Mutational Analysis of a Nanobody Against an Antibiotic Biosynthesis Monooxygenase

The target is an antibiotic biosynthesis monooxygenase from Gammaproteobacteria. The site combines a helical face, neighboring strands and loops, and the amino terminus.

Target sequence: MSQILKNLPVGSYAVIFPSISSGVDEEGHEKMLAELYGRVQEIEGFLGLESAPGSPFKLAVAYFDSLESINTWRQNSKHIAAKEKARSTWLEDWQIRICRIEDIYGK

Starting nanobody: EVQLVESGGGQVETGGSLRLSCQASGSISEFEFMAWFRQRPGKEREFVATIFNRGGSTTYGSSVKGRFTISRDNAKSTVYLQMNSLKPEDTAVYYCYAFASGYNSWGQGTQVTVSS

A model of the two together, with the target as the first chain:
Amino acid sequence: MSQILKNLPVGSYAVIFPSISSGVDEEGHEKMLAELYGRVQEIEGFLGLESAPGSPFKLAVAYFDSLESINTWRQNSKHIAAKEKARSTWLEDWQIRICRIEDIYGK
Amino acid sequence: EVQLVESGGGQVETGGSLRLSCQASGSISEFEFMAWFRQRPGKEREFVATIFNRGGSTTYGSSVKGRFTISRDNAKSTVYLQMNSLKPEDTAVYYCYAFASGYNSWGQGTQVTVSS
Repeated sequence: MSQILKNLPVGSYAVIFPSISSGVDEEGHEKMLAELYGRVQEIEGFLGLESAPGSPFKLAVAYFDSLESINTWRQNSKHIAAKEKARSTWLEDWQIRICRIEDIYGK
Repeated sequence: EVQLVESGGGQVETGGSLRLSCQASGSISEFEFMAWFRQRPGKEREFVATIFNRGGSTTYGSSVKGRFTISRDNAKSTVYLQMNSLKPEDTAVYYCYAFASGYNSWGQGTQVTVSS
């Protein structure tokens, strides 16, 4: 069951990834996403991942404790992407936004 | 909390077959996807296979495609990995993985050893 991540510390980082699917090679894209989602769990400083699956628009947010852990993941994900088709094949459009969390409140 | 418990590992000769099971303590229909990963001796954990909840689509790592099949039985809350034509390089600890937004779970792993 989907959940809202709890206990994220103020000062941690959100890596926000909106994307629009091209519709090309959905099987390859799914393989790459599952691999990335499982592999990011191994990154020291990774705090969790929230996603809203959908087609063609998808939104994922990965949380990290530091810019250093984000950079570690960026280097690892580049290696994985080099073994698979490039994002330009699977995604018509996308951005990555790296944000520091200044405040957290809610239930 | 959904717990994942793998079983079915063991020792088998080259060319043999094994079927791994991953029993979940709750419904597996709530996850976006479930997957198998493995960690070979001295290597990082690597992707093996995935099955998506929506549509039931499956994908495989290149080294296992055509030999391994992932499947699921929602009524039994179980995901399977049928491994055929096993090779010594398939020797690894195999881990079940389940992902949903804001939640994921790993099993403890089951050892598969393929002797020459």

Residues are numbered sequentially along each chain, not by an antibody scheme. All structures and outcomes are computed, and none comes from a laboratory measurement. Each round mutates the template, the best design so far.

Round 1 changes serine 101 to arginine and glycine 102 to phenylalanine in CDR3. Both original residues hydrogen-bond to the target's backbone, Ser101 at Gln3 and Ser51, and Gly102 at Leu49. The pair is predicted to be strongly deleterious. No reliable pose emerges, perhaps because this closely paired segment cannot accommodate one or both bulky side chains.

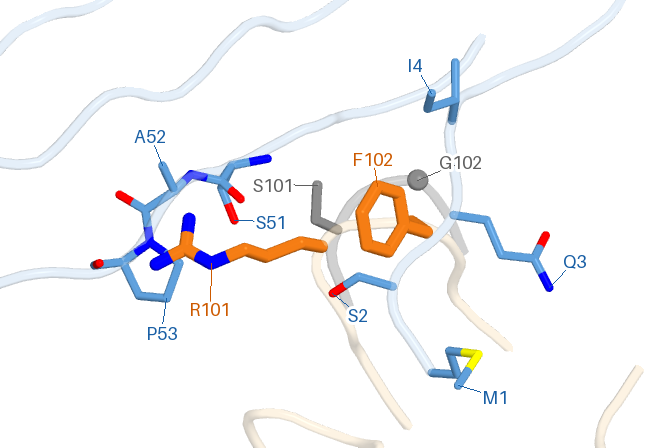
Arg101 and Phe102 (orange) replace the old residues (gray) on the template's pose, near target Gln3 and Ser51 (blue). These views use one predicted model apiece and draw its polar contacts as dashes; only those that persist from model to model count as bonds in the text.

Round 2 changes the binder's glutamate 30 to methionine in CDR1, where it touches and hydrogen-bonds to target Met1. The prediction is neutral. Met30 keeps the packing and bonds through its backbone, suggesting that the carboxylate is dispensable.

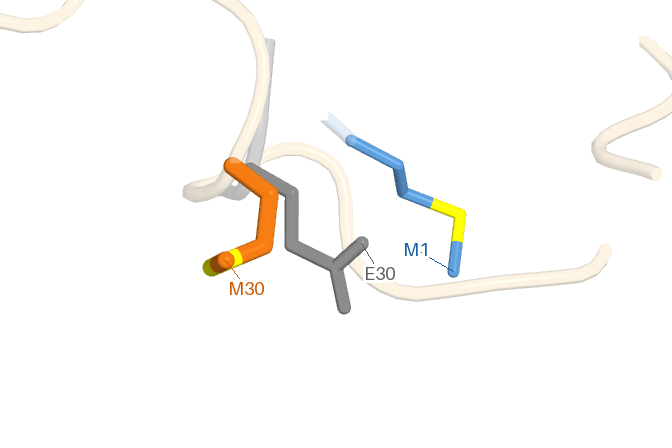
Binder glutamate 30 to methionine, beside target Met1.

Round 3 changes the same glutamate 30 to aspartate, along with glycine 55 to arginine at a CDR2 position lacking stable contacts. This is computed to be favorable, and both mutations enter the template. Asp30 still touches Met1, while Arg55 forms a salt bridge with the target's Glu30. Charge pairing is a plausible cause, although neither mutation is tested alone.

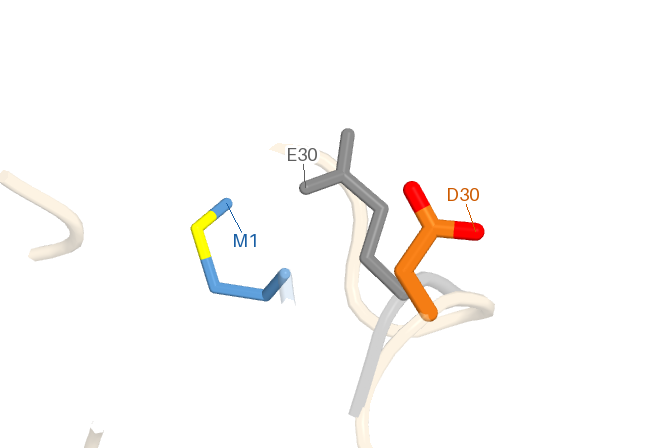
Binder glutamate 30 to aspartate, beside target Met1.

Round 4 changes glutamate 32 to proline. This CDR1 glutamate hydrogen-bonds to target Ser51, rests against Pro53 and forms a salt bridge with Lys58. The mutation is computed to be highly unfavorable, leaving the pose uncertain. Proline supplies neither polar interaction and may also distort the loop.

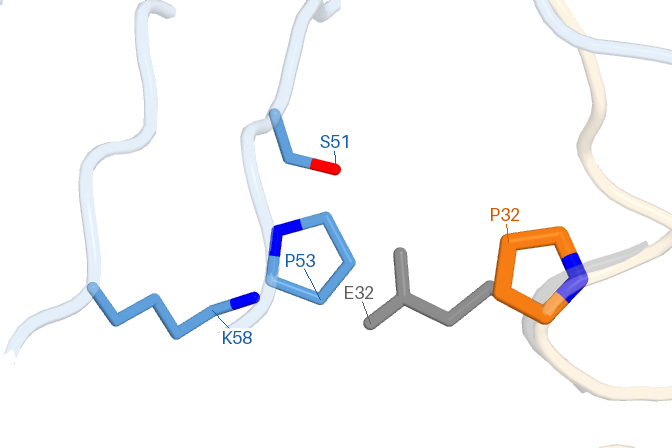
Glutamate 32 to proline on the template's pose, with target Ser51, Pro53 and Lys58.

Round 5 changes phenylalanine 31 to tyrosine in CDR1 and threonine 50 to phenylalanine in CDR2. The original residues touch target Met1 and Ala34, respectively. A strongly deleterious effect is predicted, with no dependable placement of the nanobody. A ring at position 50 may crowd the helix, but the added hydroxyl at 31 could also contribute.

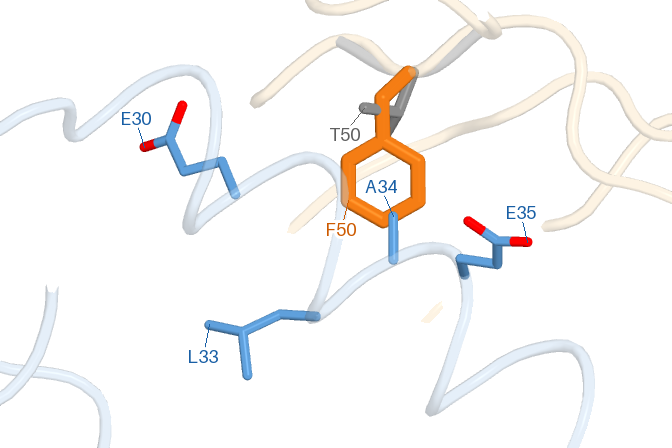
Threonine 50 to phenylalanine on the template's pose, near target Leu33 and Ala34.

Round 6 changes serine 57 to arginine in CDR2 and tyrosine 97 to valine in CDR3. Ser57 hydrogen-bonds to target Glu30, while Tyr97 covers Gly38 and Gln41 and hydrogen-bonds to Gln41 and the Tyr37 backbone. Together they are computed to be very unfavorable. The model finds no convincing complex, possibly reflecting the lost ring, crowding by arginine, or both.

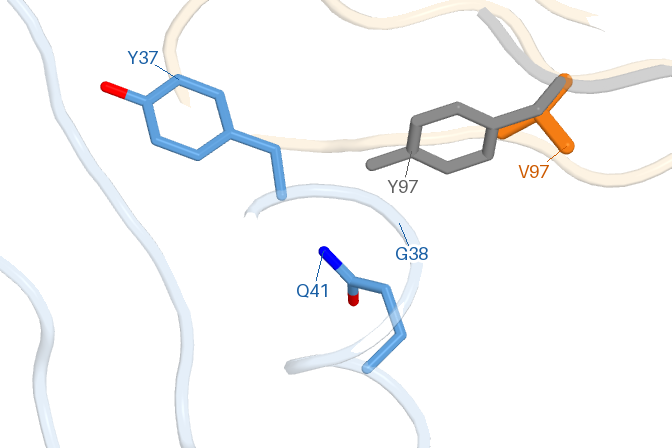
Tyrosine 97 to valine on the template's pose, with target Tyr37, Gly38 and Gln41.

Round 7 changes phenylalanine 33 to proline in CDR1 and glycine 102 to methionine. Phe33 lies against target Ala34 and Tyr37, and Gly102 pairs with the Leu49 backbone. The combination is predicted to be severely deleterious and yields no settled pose. Either mutation could disturb its loop's conformation.

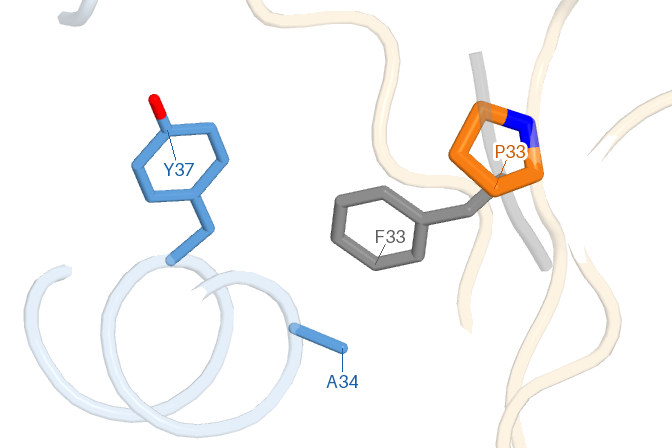
Phenylalanine 33 to proline on the template's pose, with target Ala34 and Tyr37.

Round 8 changes phenylalanine 33 to tyrosine, adding a hydroxyl to the ring that meets target Ala34 and Tyr37. This is computed to be highly unfavorable, and the pose is again unresolved. The ring probably occupies a snug space with no room or partner for a polar tip.

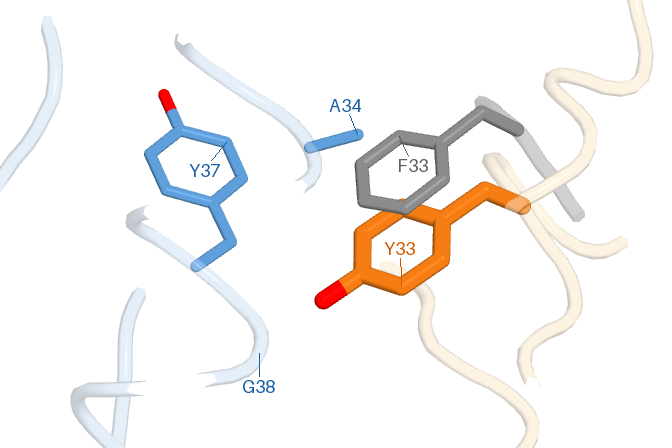
Phenylalanine 33 to tyrosine, near target Ala34, Tyr37 and Gly38.

Round 9 changes tyrosine 97 to phenylalanine, removing the hydroxyl from a residue that hydrogen-bonds to target Tyr37 and Gln41. The mutation is predicted to be beneficial and is carried forward. Phe97 loses both bonds but packs against Tyr37, Gly38 and Gln41. Glycine leaves a flat patch on the helix that suits a ring, and the bonds may not have repaid the cost of removing water from the hydroxyl.

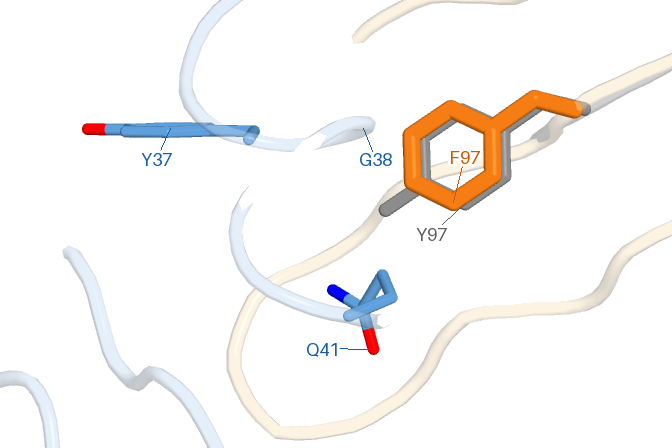
Tyrosine 97 to phenylalanine, with target Tyr37, Gly38 and Gln41.

Round 10 changes threonine 59 to serine in CDR2, where it contacts target Glu27 and Lys31. The change is computed to be favorable and joins the template. Ser59 retains the Lys31 contact and gains a hydrogen bond to the Glu27 backbone. Losing the methyl group presumably lets the hydroxyl approach the helix more closely.

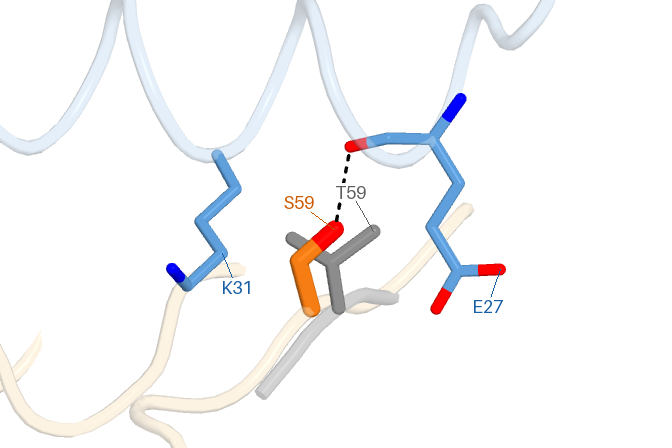
Threonine 59 to serine, with target Glu27 and Lys31.

Round 11 changes phenylalanine 99 to valine and tyrosine 103 to lysine, both in CDR3. Phe99 contacts target Tyr37 and Leu49, and Tyr103 contacts Met1 and Gln3. The predicted effect is strongly deleterious. Val99 reaches only Tyr37, and Lys103 merely grazes Met1, Gln3 and Leu49, so poorer packing at either position could be responsible.

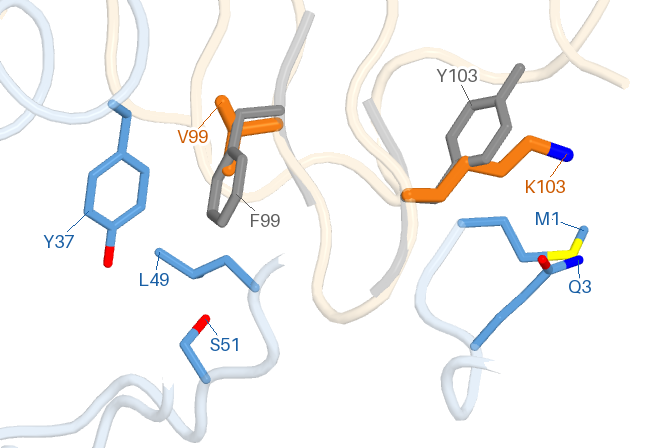
Phenylalanine 99 to valine and tyrosine 103 to lysine, near target Met1, Gln3, Tyr37 and Leu49.

Round 12 changes tyrosine 103 to isoleucine, at the contact with target Met1 and Gln3. This is computed to be unfavorable. Ile103 touches the same residues, and Arg55 even gains a salt bridge to target Glu26, so the contacts do not explain the decline. A broad ring may simply cover the terminus better.

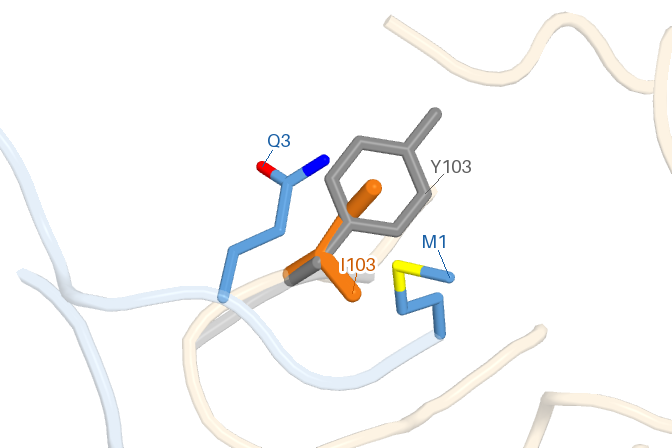
Tyrosine 103 to isoleucine, with target Met1 and Gln3.

Round 13 changes phenylalanine 31 to isoleucine and phenylalanine 97 to leucine. Phe31 only brushes target Met1, whereas Phe97 lies across Tyr37, Gly38 and Gln41. The pair is predicted to be highly deleterious, with no trustworthy pose. Leucine may fit the flat patch poorly, though Phe31 could matter for shaping CDR1.

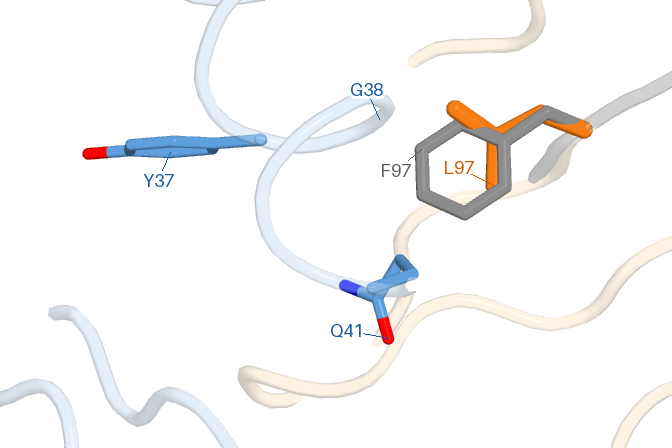
Phenylalanine 97 to leucine on the template's pose, with target Tyr37, Gly38 and Gln41.

Round 14 changes arginine 54 to serine, at a CDR2 position with no persistent target contact. The mutation is predicted to be neutral and is not retained. Serine makes no lasting contact either, consistent with a position outside the interface.

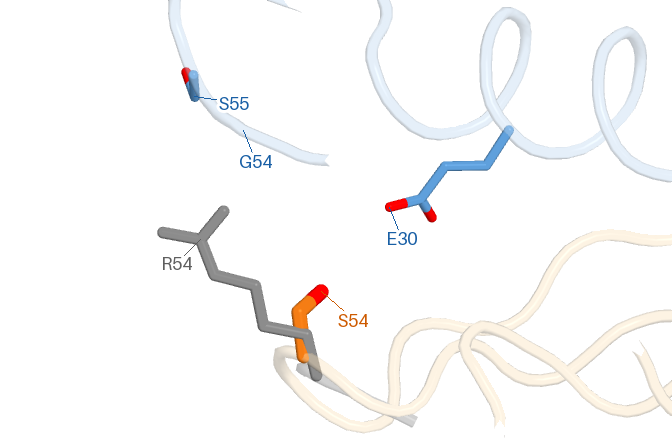
Arginine 54 to serine, with target Glu30, Gly54 and Ser55.

Round 15 changes phenylalanine 99 to leucine, where the ring bridges target Tyr37 and Leu49. The computed result is highly unfavorable. Leu99 keeps only the Tyr37 contact, and binder Asp30 loses its backbone bond to Met1. Hydrophobicity alone appears insufficient here.

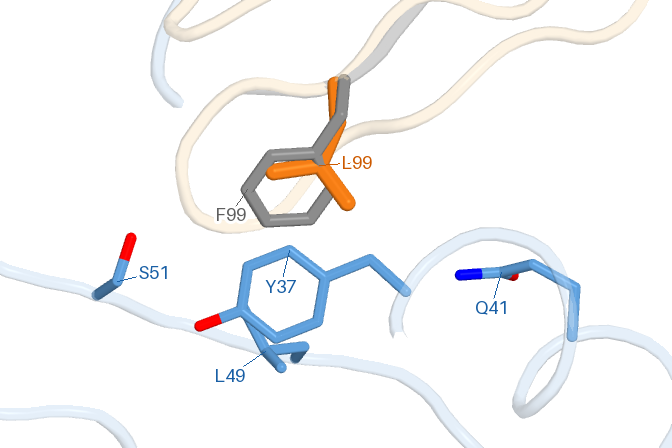
Phenylalanine 99 to leucine, near target Tyr37 and Leu49.

Round 16 changes aspartate 30 to asparagine, at the binder's packing and backbone contact with target Met1. The effect is predicted to be neutral, so aspartate stays. Asn30 preserves both interactions, which evidently need no negative charge.

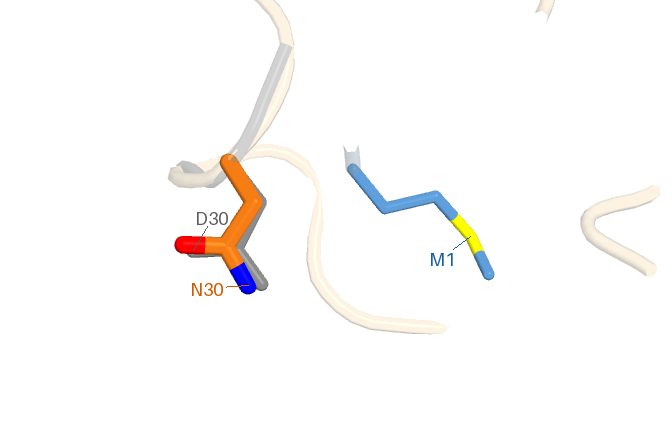
Aspartate 30 to asparagine, beside target Met1.

Round 17 changes phenylalanine 99 to serine, again between target Tyr37 and Leu49. This is predicted to be deleterious. Ser99 scarcely reaches Tyr37, and binder Glu32 loses its bond to target Ser51. The missing ring probably leaves a gap, but the contacts do not explain why serine costs less than leucine.

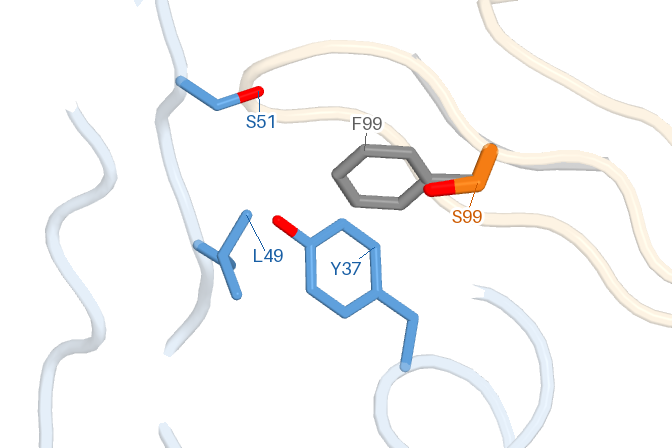
Phenylalanine 99 to serine, near target Tyr37, Leu49 and Ser51.

Round 18 changes aspartate 30 to leucine and phenylalanine 99 to isoleucine. Asp30 contacts target Met1, and Phe99 contacts Tyr37 and Leu49. The pair is computed to be very unfavorable. Ile99 keeps both partners, while Leu30 touches Met1 without the backbone bond and binder Ala100 loses contact with Met1. Earlier rounds cast suspicion on the lost ring, although Leu30 may contribute.

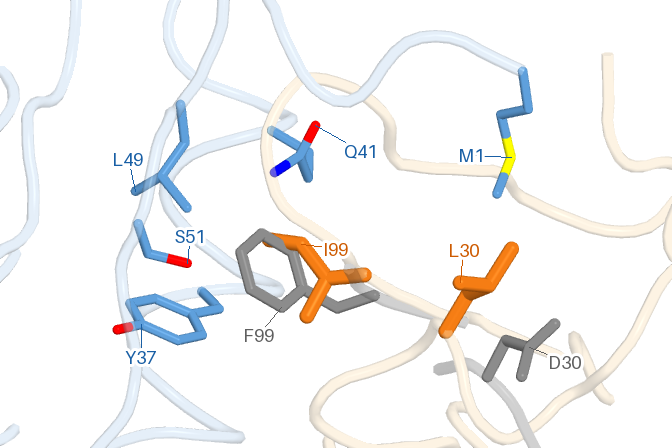
Phenylalanine 99 to isoleucine and aspartate 30 to leucine, near target Met1, Tyr37 and Leu49.

Round 19 changes phenylalanine 31 to methionine and phenylalanine 33 to isoleucine. The first lightly touches target Met1, and the second meets Ala34 and Tyr37. A strongly deleterious outcome is predicted. Both replacements keep these contacts, but binder Glu32 loses target Pro53 and framework Phe37 loses target Glu35, suggesting a shifted fit that cannot be assigned to either mutation.

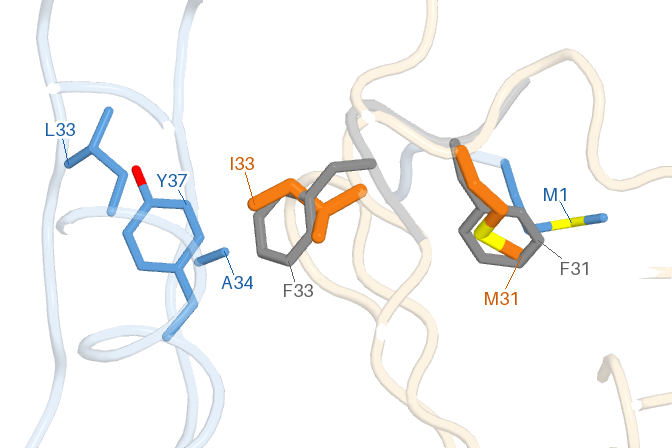
Phenylalanine 33 to isoleucine and phenylalanine 31 to methionine, near target Met1, Ala34 and Tyr37.

The best design is the template from round 10, carrying Asp30, Arg55, Ser59 and Phe97. It is computed to be far more favorable than the starting nanobody, with a confidently modelled interface.

Final nanobody: EVQLVESGGGQVETGGSLRLSCQASGSISDFEFMAWFRQRPGKEREFVATIFNRRGSTSYGSSVKGRFTISRDNAKSTVYLQMNSLKPEDTAVYYCFAFASGYNSWGQGTQVTVSS

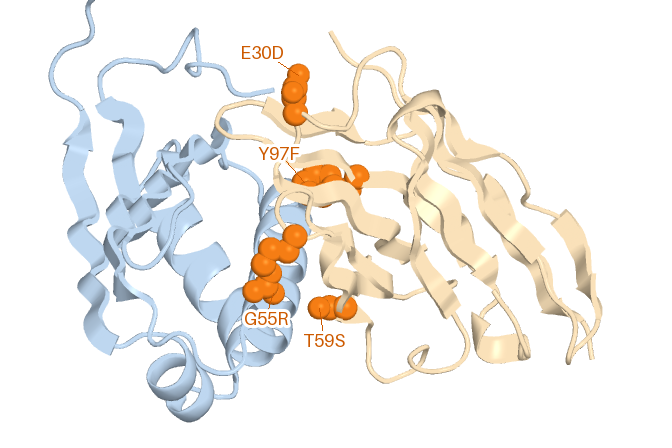
The final complex, with target in pale blue, binder in pale orange and mutated side chains as orange spheres.

Against this target, the predictions favor phenylalanine at binder positions 33, 97 and 99, covering the surface formed by target Ala34, Tyr37, Gly38, Gln41 and Leu49, and tyrosine at 103 against the amino terminus. Around this core they favor polar partners: Glu32 for target Lys58, a small serine at 59 for the Glu27 backbone, and probably Arg55 for target Glu30. Framework Glu44 and Arg45, never varied, pair with target Arg39 and Glu42. Binder positions 30 and 54 tolerate some change.

The predictions disfavor ring hydroxyls at 33 and 97, nonaromatic replacements at 99 and 103, and proline at 32. On the weaker evidence of paired mutations, they also favor keeping Phe31 and avoiding bulk at 50, 57, 101 and 102, where the binder closely approaches the target.